Target, thiamine diphosphokinase from Proteinivorax (possibly one domain of it): MIYLFLNGDVPAKSDYYKAQPHKVIAVDGGFNKIPKTLQADILIGDMDSVKKVPIVKTIKHPVEKNQSDLELALEYIFNNHSIKEKIVVFGLTGGRVDHQLFNLFVLREYAKKIDFICETEKEKILVTKGDSLIKNFKGKTFSIFPLEDYQKITIRGAKYPLKEKKINMGDSLTLSNVCIDEELFVYSKGVVAIIINK

Starting binder, an antibody Fv: VH: EVQLQESGPGLVKPSETLSLTCTVSGDSISKHLLNWIRQPPGRALEWMGYIDTVGETSYSLSLRSRITISRDTSKNQYSLRLSSVTAADTAMYYCALESDDTNRIEYWGQGTTVTVSS VL: DIVLTQSPSSLSASVGDRVTITCRASESALKFGKNYLHWFQQKPGKAPKLLIYLASNLQSGVPSRFSGSGSGTDFTLTISSLQPEDFATYYCQQINPNSDTFGQGTKLEIK

A model of the two together, with the target as the first chain:
Amino acid sequence: MIYLFLNGDVPAKSDYYKAQPHKVIAVDGGFNKIPKTLQADILIGDMDSVKKVPIVKTIKHPVEKNQSDLELALEYIFNNHSIKEKIVVFGLTGGRVDHQLFNLFVLREYAKKIDFICETEKEKILVTKGDSLIKNFKGKTFSIFPLEDYQKITIRGAKYPLKEKKINMGDSLTLSNVCIDEELFVYSKGVVAIIINK
Amino acid sequence: EVQLQESGPGLVKPSETLSLTCTVSGDSISKHLLNWIRQPPGRALEWMGYIDTVGETSYSLSLRSRITISRDTSKNQYSLRLSSVTAADTAMYYCALESDDTNRIEYWGQGTTVTVSS
Amino acid sequence: DIVLTQSPSSLSASVGDRVTITCRASESALKFGKNYLHWFQQKPGKAPKLLIYLASNLQSGVPSRFSGSGSGTDFTLTISSLQPEDFATYYCQQINPNSDTFGQGTKLEIK
């Protein structure tokens, strides 16, 4: 697993904090968000937001660059992750709204090829394309937020199932559904955020 | 040195549950994808499934309804349960450690034979 | 379902021969710039032994007479000069995001 810490709010407890990730990557102030049970392996970004010089590998970038620090972290992950390796993102939400929105759309571009698991205190967010099989959320509410136009969405195991339904960004049809089975199946033609309340 | 050893009953009756344990020494199982692979007599290797570094499982499509893989990190052990066995489940069973970087299987157990017979 | 087809299913050869074994995947093994295909040797009564990983990388401790090549769906294992200890069954393995698949095997016998 690769853990990516952004500068938003991180959950106080997570089963992922008990695991042994292959890499822990911090972006900017995300370095200050890492729980005591983990240590950063890589820091990407501006050292001004870090209160102490880290003893870990630091990737500093020129002042003027064409990519954000998050984009550089995702390029590193894309070139260095293994085919079965899960990418877990912390601190996506709960910070500045402009950063949250920008980060979500940056994740969308890479989610055309790599799935992301975003952990918050109250939600599990999958930024993904294609087939998703989700377990252990029976009775929980969820929404599918299209991140591309011209979607085709199939949902099985939910209160409001869909079969090959055409959906665009801004459509509310996939808002506030409920898992009724032990397994929730979602297919999407393009990238979606599947947001599951814990 | 990393070593794996399969253990469990060598004979299981039809319709019952096959249960095996893999004991690992020389490295932590929490760093690896933990595989079960079987080989029927005179036949090819068959991947059965794994449990990953976060405890999530993936199973072969043909076995998905009957298989459970679990781990106990405190004992450095992981296990296989295969329900409703038939004679077709007679095989050599291997545990194997898959790396989480190149996804190669460098370390294998010696194997244990399980025969399904009345 | 992903299927790996090895050719030939069995092969007879003499010590010193050059041997090639092929593996064809029903779906591409090229993911994220890497070919997720491995080769194993198995002798009777023994666990498989890794020879080649990611299509072309020689595993530590494996003799240099073994080599792997190919990309995408077509892969080859080559033994440049066959030795007596090389008579075994050879398997290719494809790694996928949520599964693994083995080929049916190629049995290499003394001619």

The site centres on the target loop from H81 to K86, with helical F78 and the nearby K113 and I114. At the start, heavy L33, Y50 and E98 and light I95 and D100 surround target K84, while CDR-L1 lies against target F78 and I83. Binder residues are labelled heavy or light and numbered sequentially along each chain; unlabelled residues are the target's. All structures and binding effects here are predicted by computation, not measured in a laboratory.

It would seem from the prediction that heavy E98→L, D100→L and D101→N together raise affinity. Heavy L98 gives up a salt bridge to K84 but still packs against it. Heavy L100 loses a backbone hydrogen bond to S82 and lies against K84 and E85, where the aspartate sat close to a like charge. Heavy N101 only grazes H22. Relief of repulsion may contribute, though the three effects cannot be separated. This mutant becomes the working design.

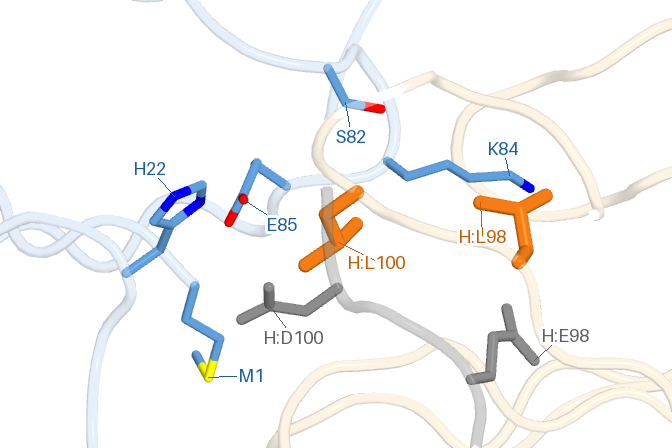
Heavy D100→L and E98→L near target S82, K84 and E85, with old side chains gray, new ones orange and target residues blue. In every panel, a dashed line is a polar contact in that particular model; only those that persist from model to model count as bonds in the text.

With light P97→I, the modelled binder holds the target less firmly. Both residues rest on I114, so the contacts do not explain the loss. Proline's rigid backbone may help shape CDR-L3, and it stays.

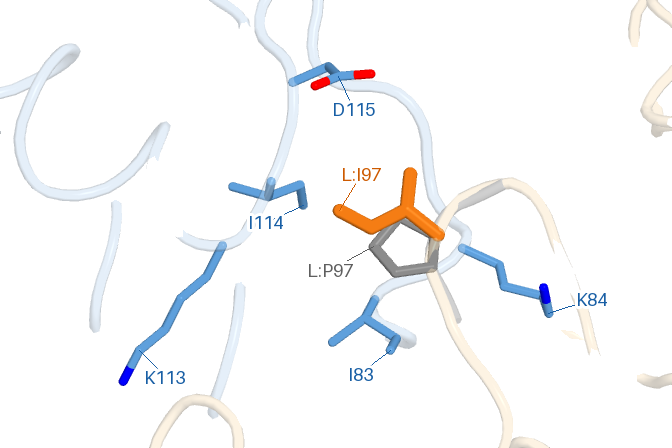
Light P97→I near target K113, I114 and D115.

Should heavy L100→W, light K34→R and light Y36→H be made, recognition is expected to deteriorate sharply. Heavy L100 packed against K84 and E85, light Y36 covered I83, and light K34 brushed N79. The mutant cannot be placed reliably on the target, so its contacts are unknown and no single edit can be blamed.

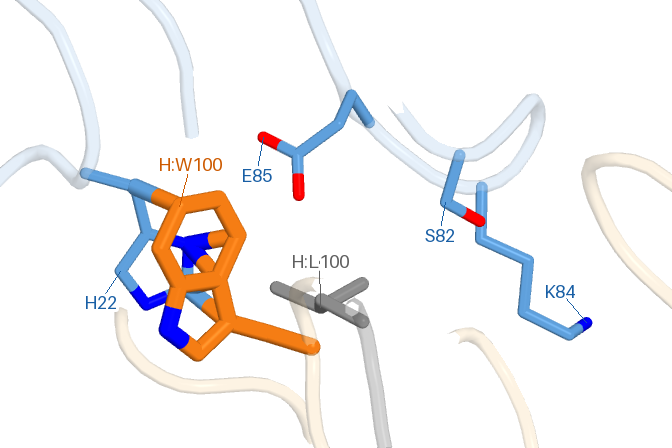
Heavy L100→W near target H22, K84 and E85.

The next edit is light F32→V, and the predicted outcome is a decline in binding. Valine meets the same F78, Y110 and K113 as the ring did, but a short, branched side chain probably covers them less fully. Heavy Y50 also loses a hydrogen bond to K84. The edit is dropped.

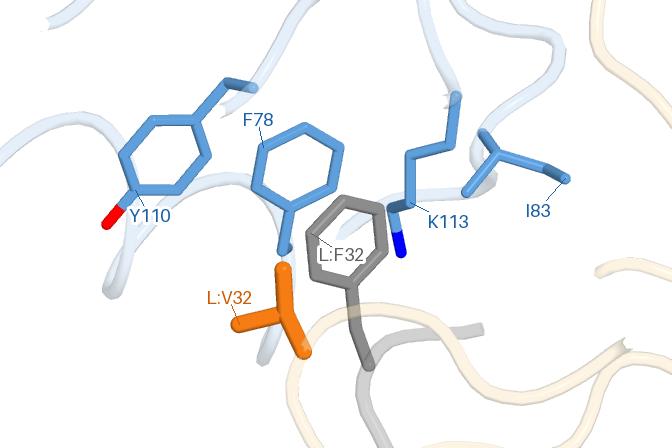
Light F32→V among target F78, Y110 and K113.

Computed for heavy L98→G: much weaker binding. Leucine packed against K84, whereas the glycine mutant yields no dependable model of the complex. Removing the side chain may leave a gap beside the lysine and loosen CDR-H3.

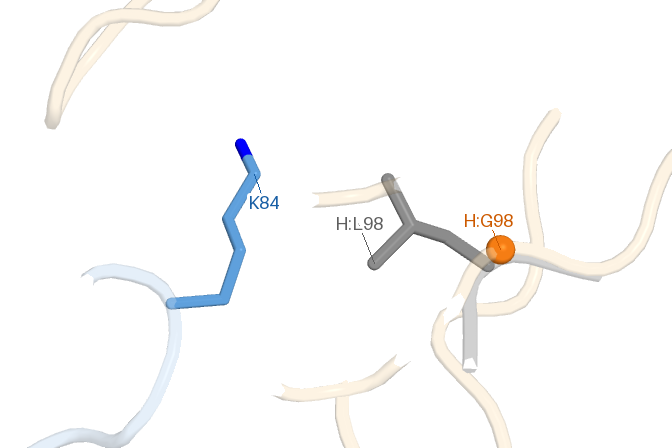
Heavy L98→G beside target K84, with the mutant laid onto the earlier design's pose.

The light K31→G mutant outperforms the working design in predicted binding. The lysine only skimmed I83 and K113, and glycine keeps a faint contact with K113. Hydrogen bonds involving the backbone form from heavy L100 and T102 to S82, and from light S28 to K113. Removing a long, positive side chain near a target lysine plausibly lets the loops settle. The edit is carried forward.

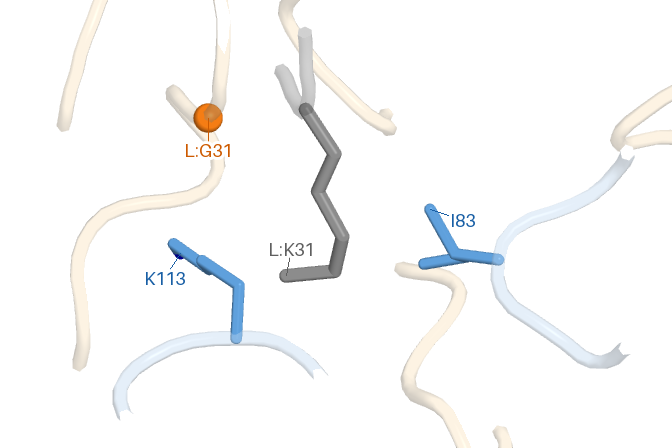
Light K31→G near target I83 and K113.

Heavy N103→F appears to leave modelled affinity far lower. The asparagine sat against S82 and hydrogen-bonded to the backbone of I83, and with phenylalanine no convincing bound arrangement emerges. The ring cannot make that bond and may also crowd the loop.

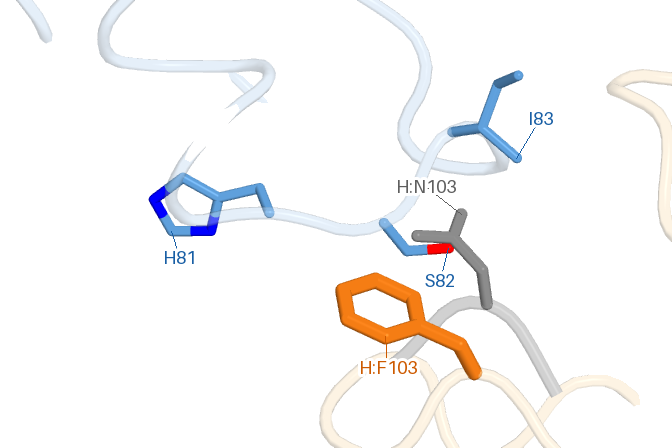
Heavy N103→F beside target H81, S82 and I83.

With heavy E56→T, light F32→W and light N98→G, the binder is predicted to grip the target much less firmly. Heavy T56 touches K86 but cannot keep the salt bridge, and light G98 loses the hydrogen bond to D115. Light W32 stays on F78 and Y110, trading K113 for E109. The lost polar contacts could account for the drop, so this mutant says little about tryptophan itself.

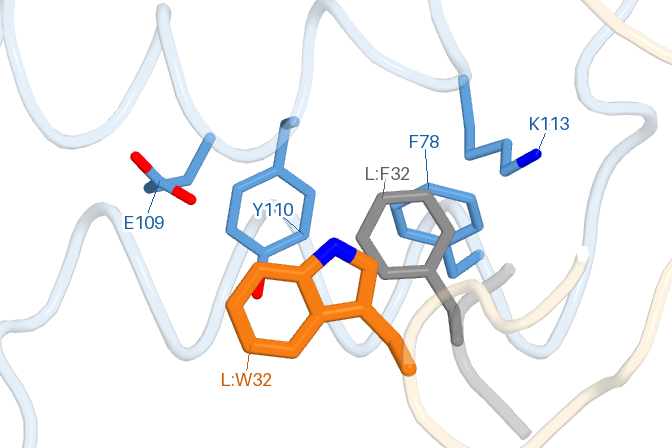
Light F32→W among target F78, E109, Y110 and K113.

If heavy S58→V, heavy N103→V and light N98→D are made, computed recognition worsens greatly. Heavy position 58 has no lasting target contact in either form. Heavy V103 still touches S82 but loses the bond to the I83 backbone, and light D98 exchanges a hydrogen bond with D115 for a place near the like-charged D131. Either could be costly, and a new salt bridge from heavy R64 to D131 does not make up the difference.

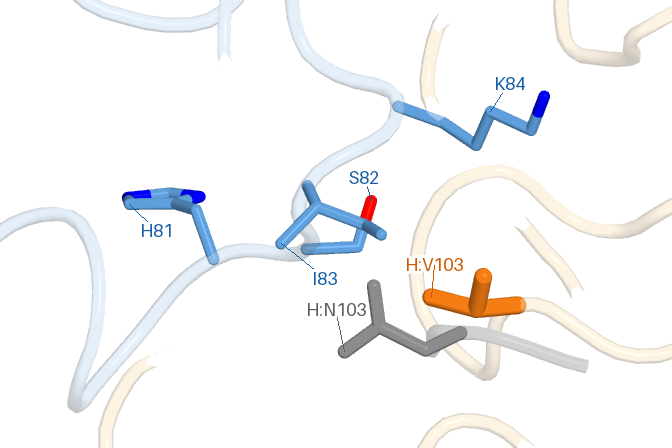
Heavy N103→V beside target S82, I83 and K84.

Light Y36→F is tried next, and the predicted outcome is an improvement. Tyrosine packed only on I83, while phenylalanine also reaches F78 and K113. Without its hydroxyl, the ring seems better suited to this largely nonpolar patch, which includes the hydrocarbon stem of the lysine. Light F36 joins the working design.

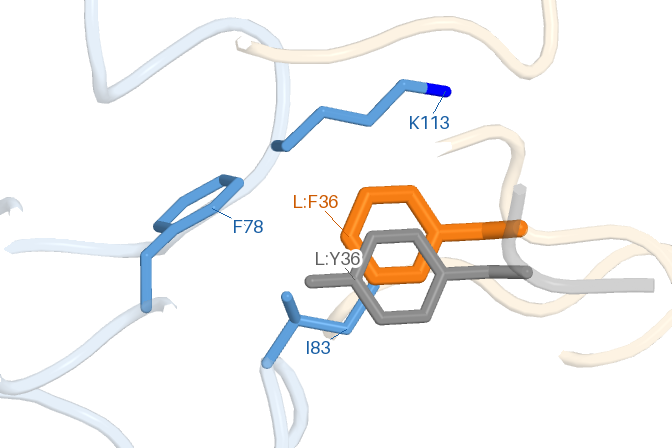
Light Y36→F among target F78, I83 and K113.

Computed for heavy D52→N, light G31→S and light F32→M: tighter binding. Heavy position 52 goes from grazing M1 to having no regular partner. Light S31 rests against K113, which glycine hardly reached, and light M32 keeps the ring's contacts with F78, E109 and Y110. Light N96 gains a hydrogen bond to K113 as light S28 loses one. A better fit around K113 is a possible cause, but no edit is tested alone. All three are kept.

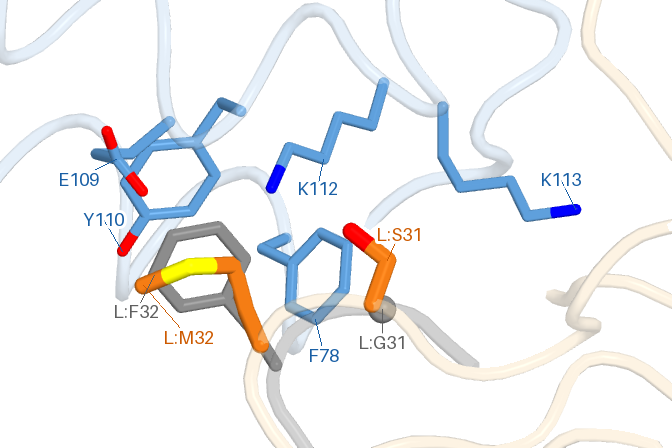
Light F32→M and G31→S near target F78, E109, Y110 and K113.

The mutant with heavy L98→I, light N96→D and light N98→H falls short of the working design in modelled binding. Heavy I98 still packs on K84, and light D96 turns a hydrogen bond with K113 into a salt bridge. Light H98 keeps the bond to D115 and adds one to the backbone of D131. These contacts look favorable and leave the decline unexplained.

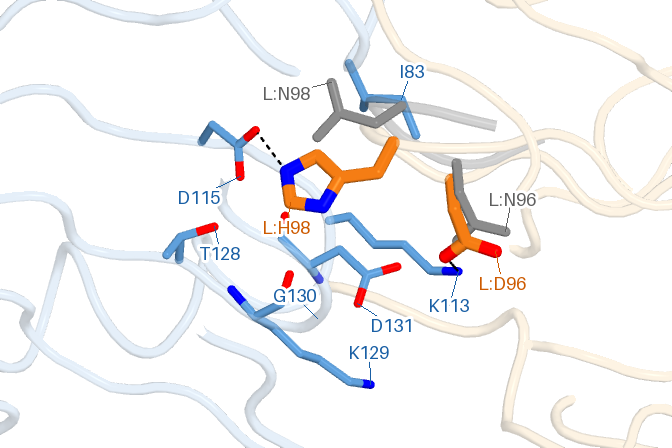
Light N98→H and N96→D near target K113, D115 and D131.

Heavy Y50→L, light S28→L and light K34→W would seem to leave predicted affinity much lower. Heavy L50 remains on K84, and light L28 is as peripheral to K113 as the serine was. Light W34 lies against E75, F78 and N79, but lacks the lysine's hydrogen bonds to N79 and the F78 backbone. The binder shifts, parting heavy L98 from K84 and breaking a salt bridge between light E27 and K129. Added bulk at the helix may be involved.

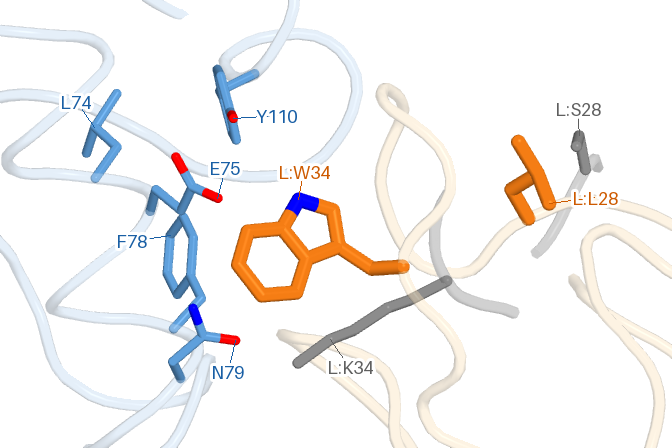
Light K34→W and S28→L, with target E75, F78 and N79.

With light F36→D, the computed hold on the target is far weaker. The ring's packing on F78, I83 and K113 shrinks to a glancing contact with I83, and heavy N103 loses its bond to that residue's backbone. A short, charged side chain probably leaves the nonpolar patch poorly covered.

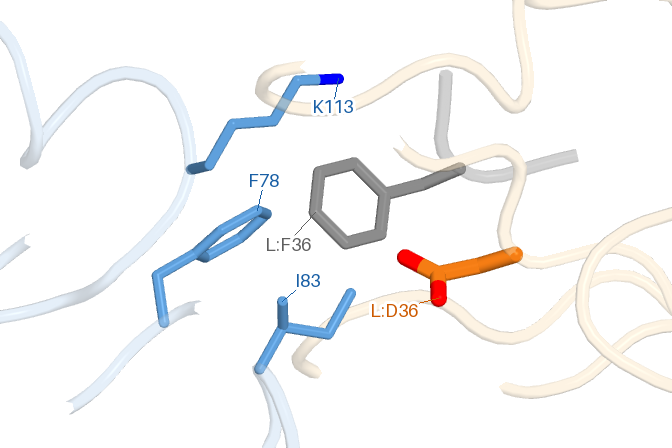
Light F36→D near target F78, I83 and K113.

Should heavy N103→H, light M32→F and light F36→W be made, recognition is predicted to fall steeply. Heavy H103 touches S82 without the asparagine's hydrogen bonds to S82 and I83. Light W36 leaves F78 and K113 to lie on S82 and I83, while light F32 gives up E109 and spreads onto I83, K113 and I114. The binder moves, and light K34 loses its bond to N79. Together the three rings may be too bulky for the previous fit.

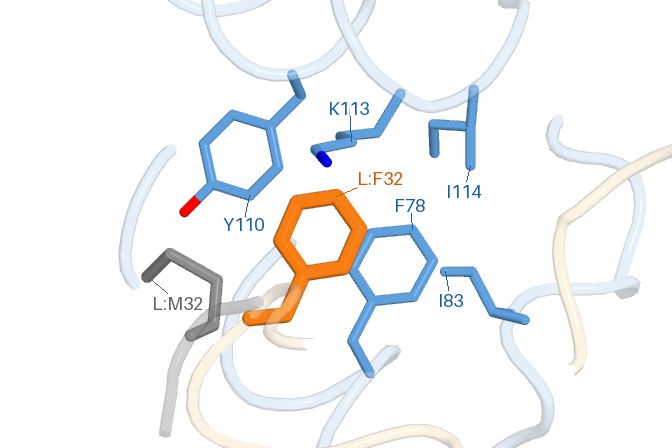
Light M32→F among target F78, I83, Y110 and K113, with the old binder laid onto the new pose.

Another mutant combines heavy N101→D, light F36→Y and light N96→G, and the expected outcome is a large decline. Heavy position 101 stays at the margin, near H22 and H81. Light Y36 again packs only on I83, and light G96 keeps a backbone bond to K84 but loses the one to K113. This agrees with the earlier preference for light F36, though the other edits may share the cost.

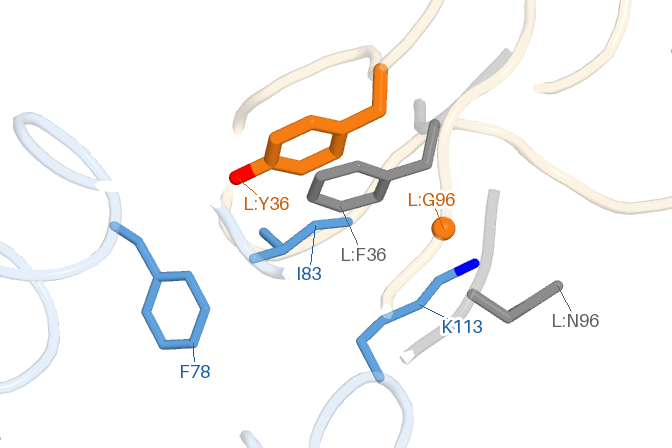
Light F36→Y and N96→G near target F78, I83 and K113.

Computed for light P97→I in the current working design: much weaker binding. Proline rested on K113; isoleucine also reaches K112 and I114, while light E27 loses its salt bridge to K129. Wider contact does not help, which again suggests that proline matters for the shape of the loop.

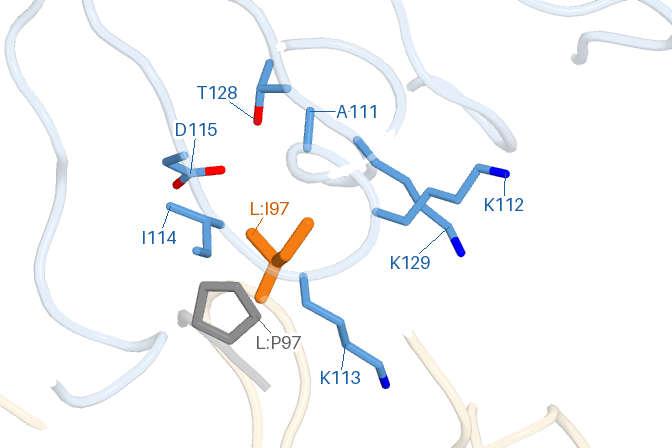
Light P97→I near target K112, K113, I114 and K129.

The best design overall is the working design, carrying heavy D52→N, E98→L, D100→L and D101→N with light K31→S, F32→M and Y36→F. It is predicted to bind far better than the start, with a confidently modelled interface.

Final sequence: VH: EVQLQESGPGLVKPSETLSLTCTVSGDSISKHLLNWIRQPPGRALEWMGYINTVGETSYSLSLRSRITISRDTSKNQYSLRLSSVTAADTAMYYCALLSLNTNRIEYWGQGTTVTVSS VL: DIVLTQSPSSLSASVGDRVTITCRASESALSMGKNFLHWFQQKPGKAPKLLIYLASNLQSGVPSRFSGSGSGTDFTLTISSLQPEDFATYYCQQINPNSDTFGQGTKLEIK

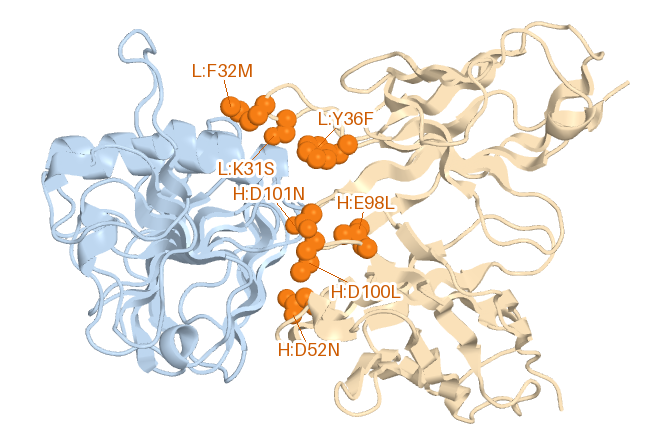
The whole final complex, with the target pale blue, the binder pale orange and side chains that differ from the start shown as orange spheres.

The predictions favor nonpolar cover for the target's F78, I83 and Y110. Phenylalanine suits light 36 better than tyrosine or aspartate. Light 32 appears to need reach, as methionine or phenylalanine provides and valine does not. Next to K113, they favor a small residue at light 31 and proline at light 97.

Along the target's S82 to K86 loop, they favor leucines at heavy 98 and 100, though these arrived together, and asparagine at heavy 103 to bond with S82 and the I83 backbone. Heavy L33 and Y50 pack on K84, and light D100 pairs with its charge. The best model also keeps salt bridges from heavy E56 to K86 and light E27 to K129, and hydrogen bonds from light K34, N96 and N98 to N79, K113 and D115 respectively, although none of these residues is tested alone.

The clearest things to avoid, by these predictions, are glycine at heavy 98, phenylalanine at heavy 103, aspartate at light 36 and isoleucine at light 97. Acidic side chains near the target's E85 or D131 are also suspect, as is adding several bulky residues at once.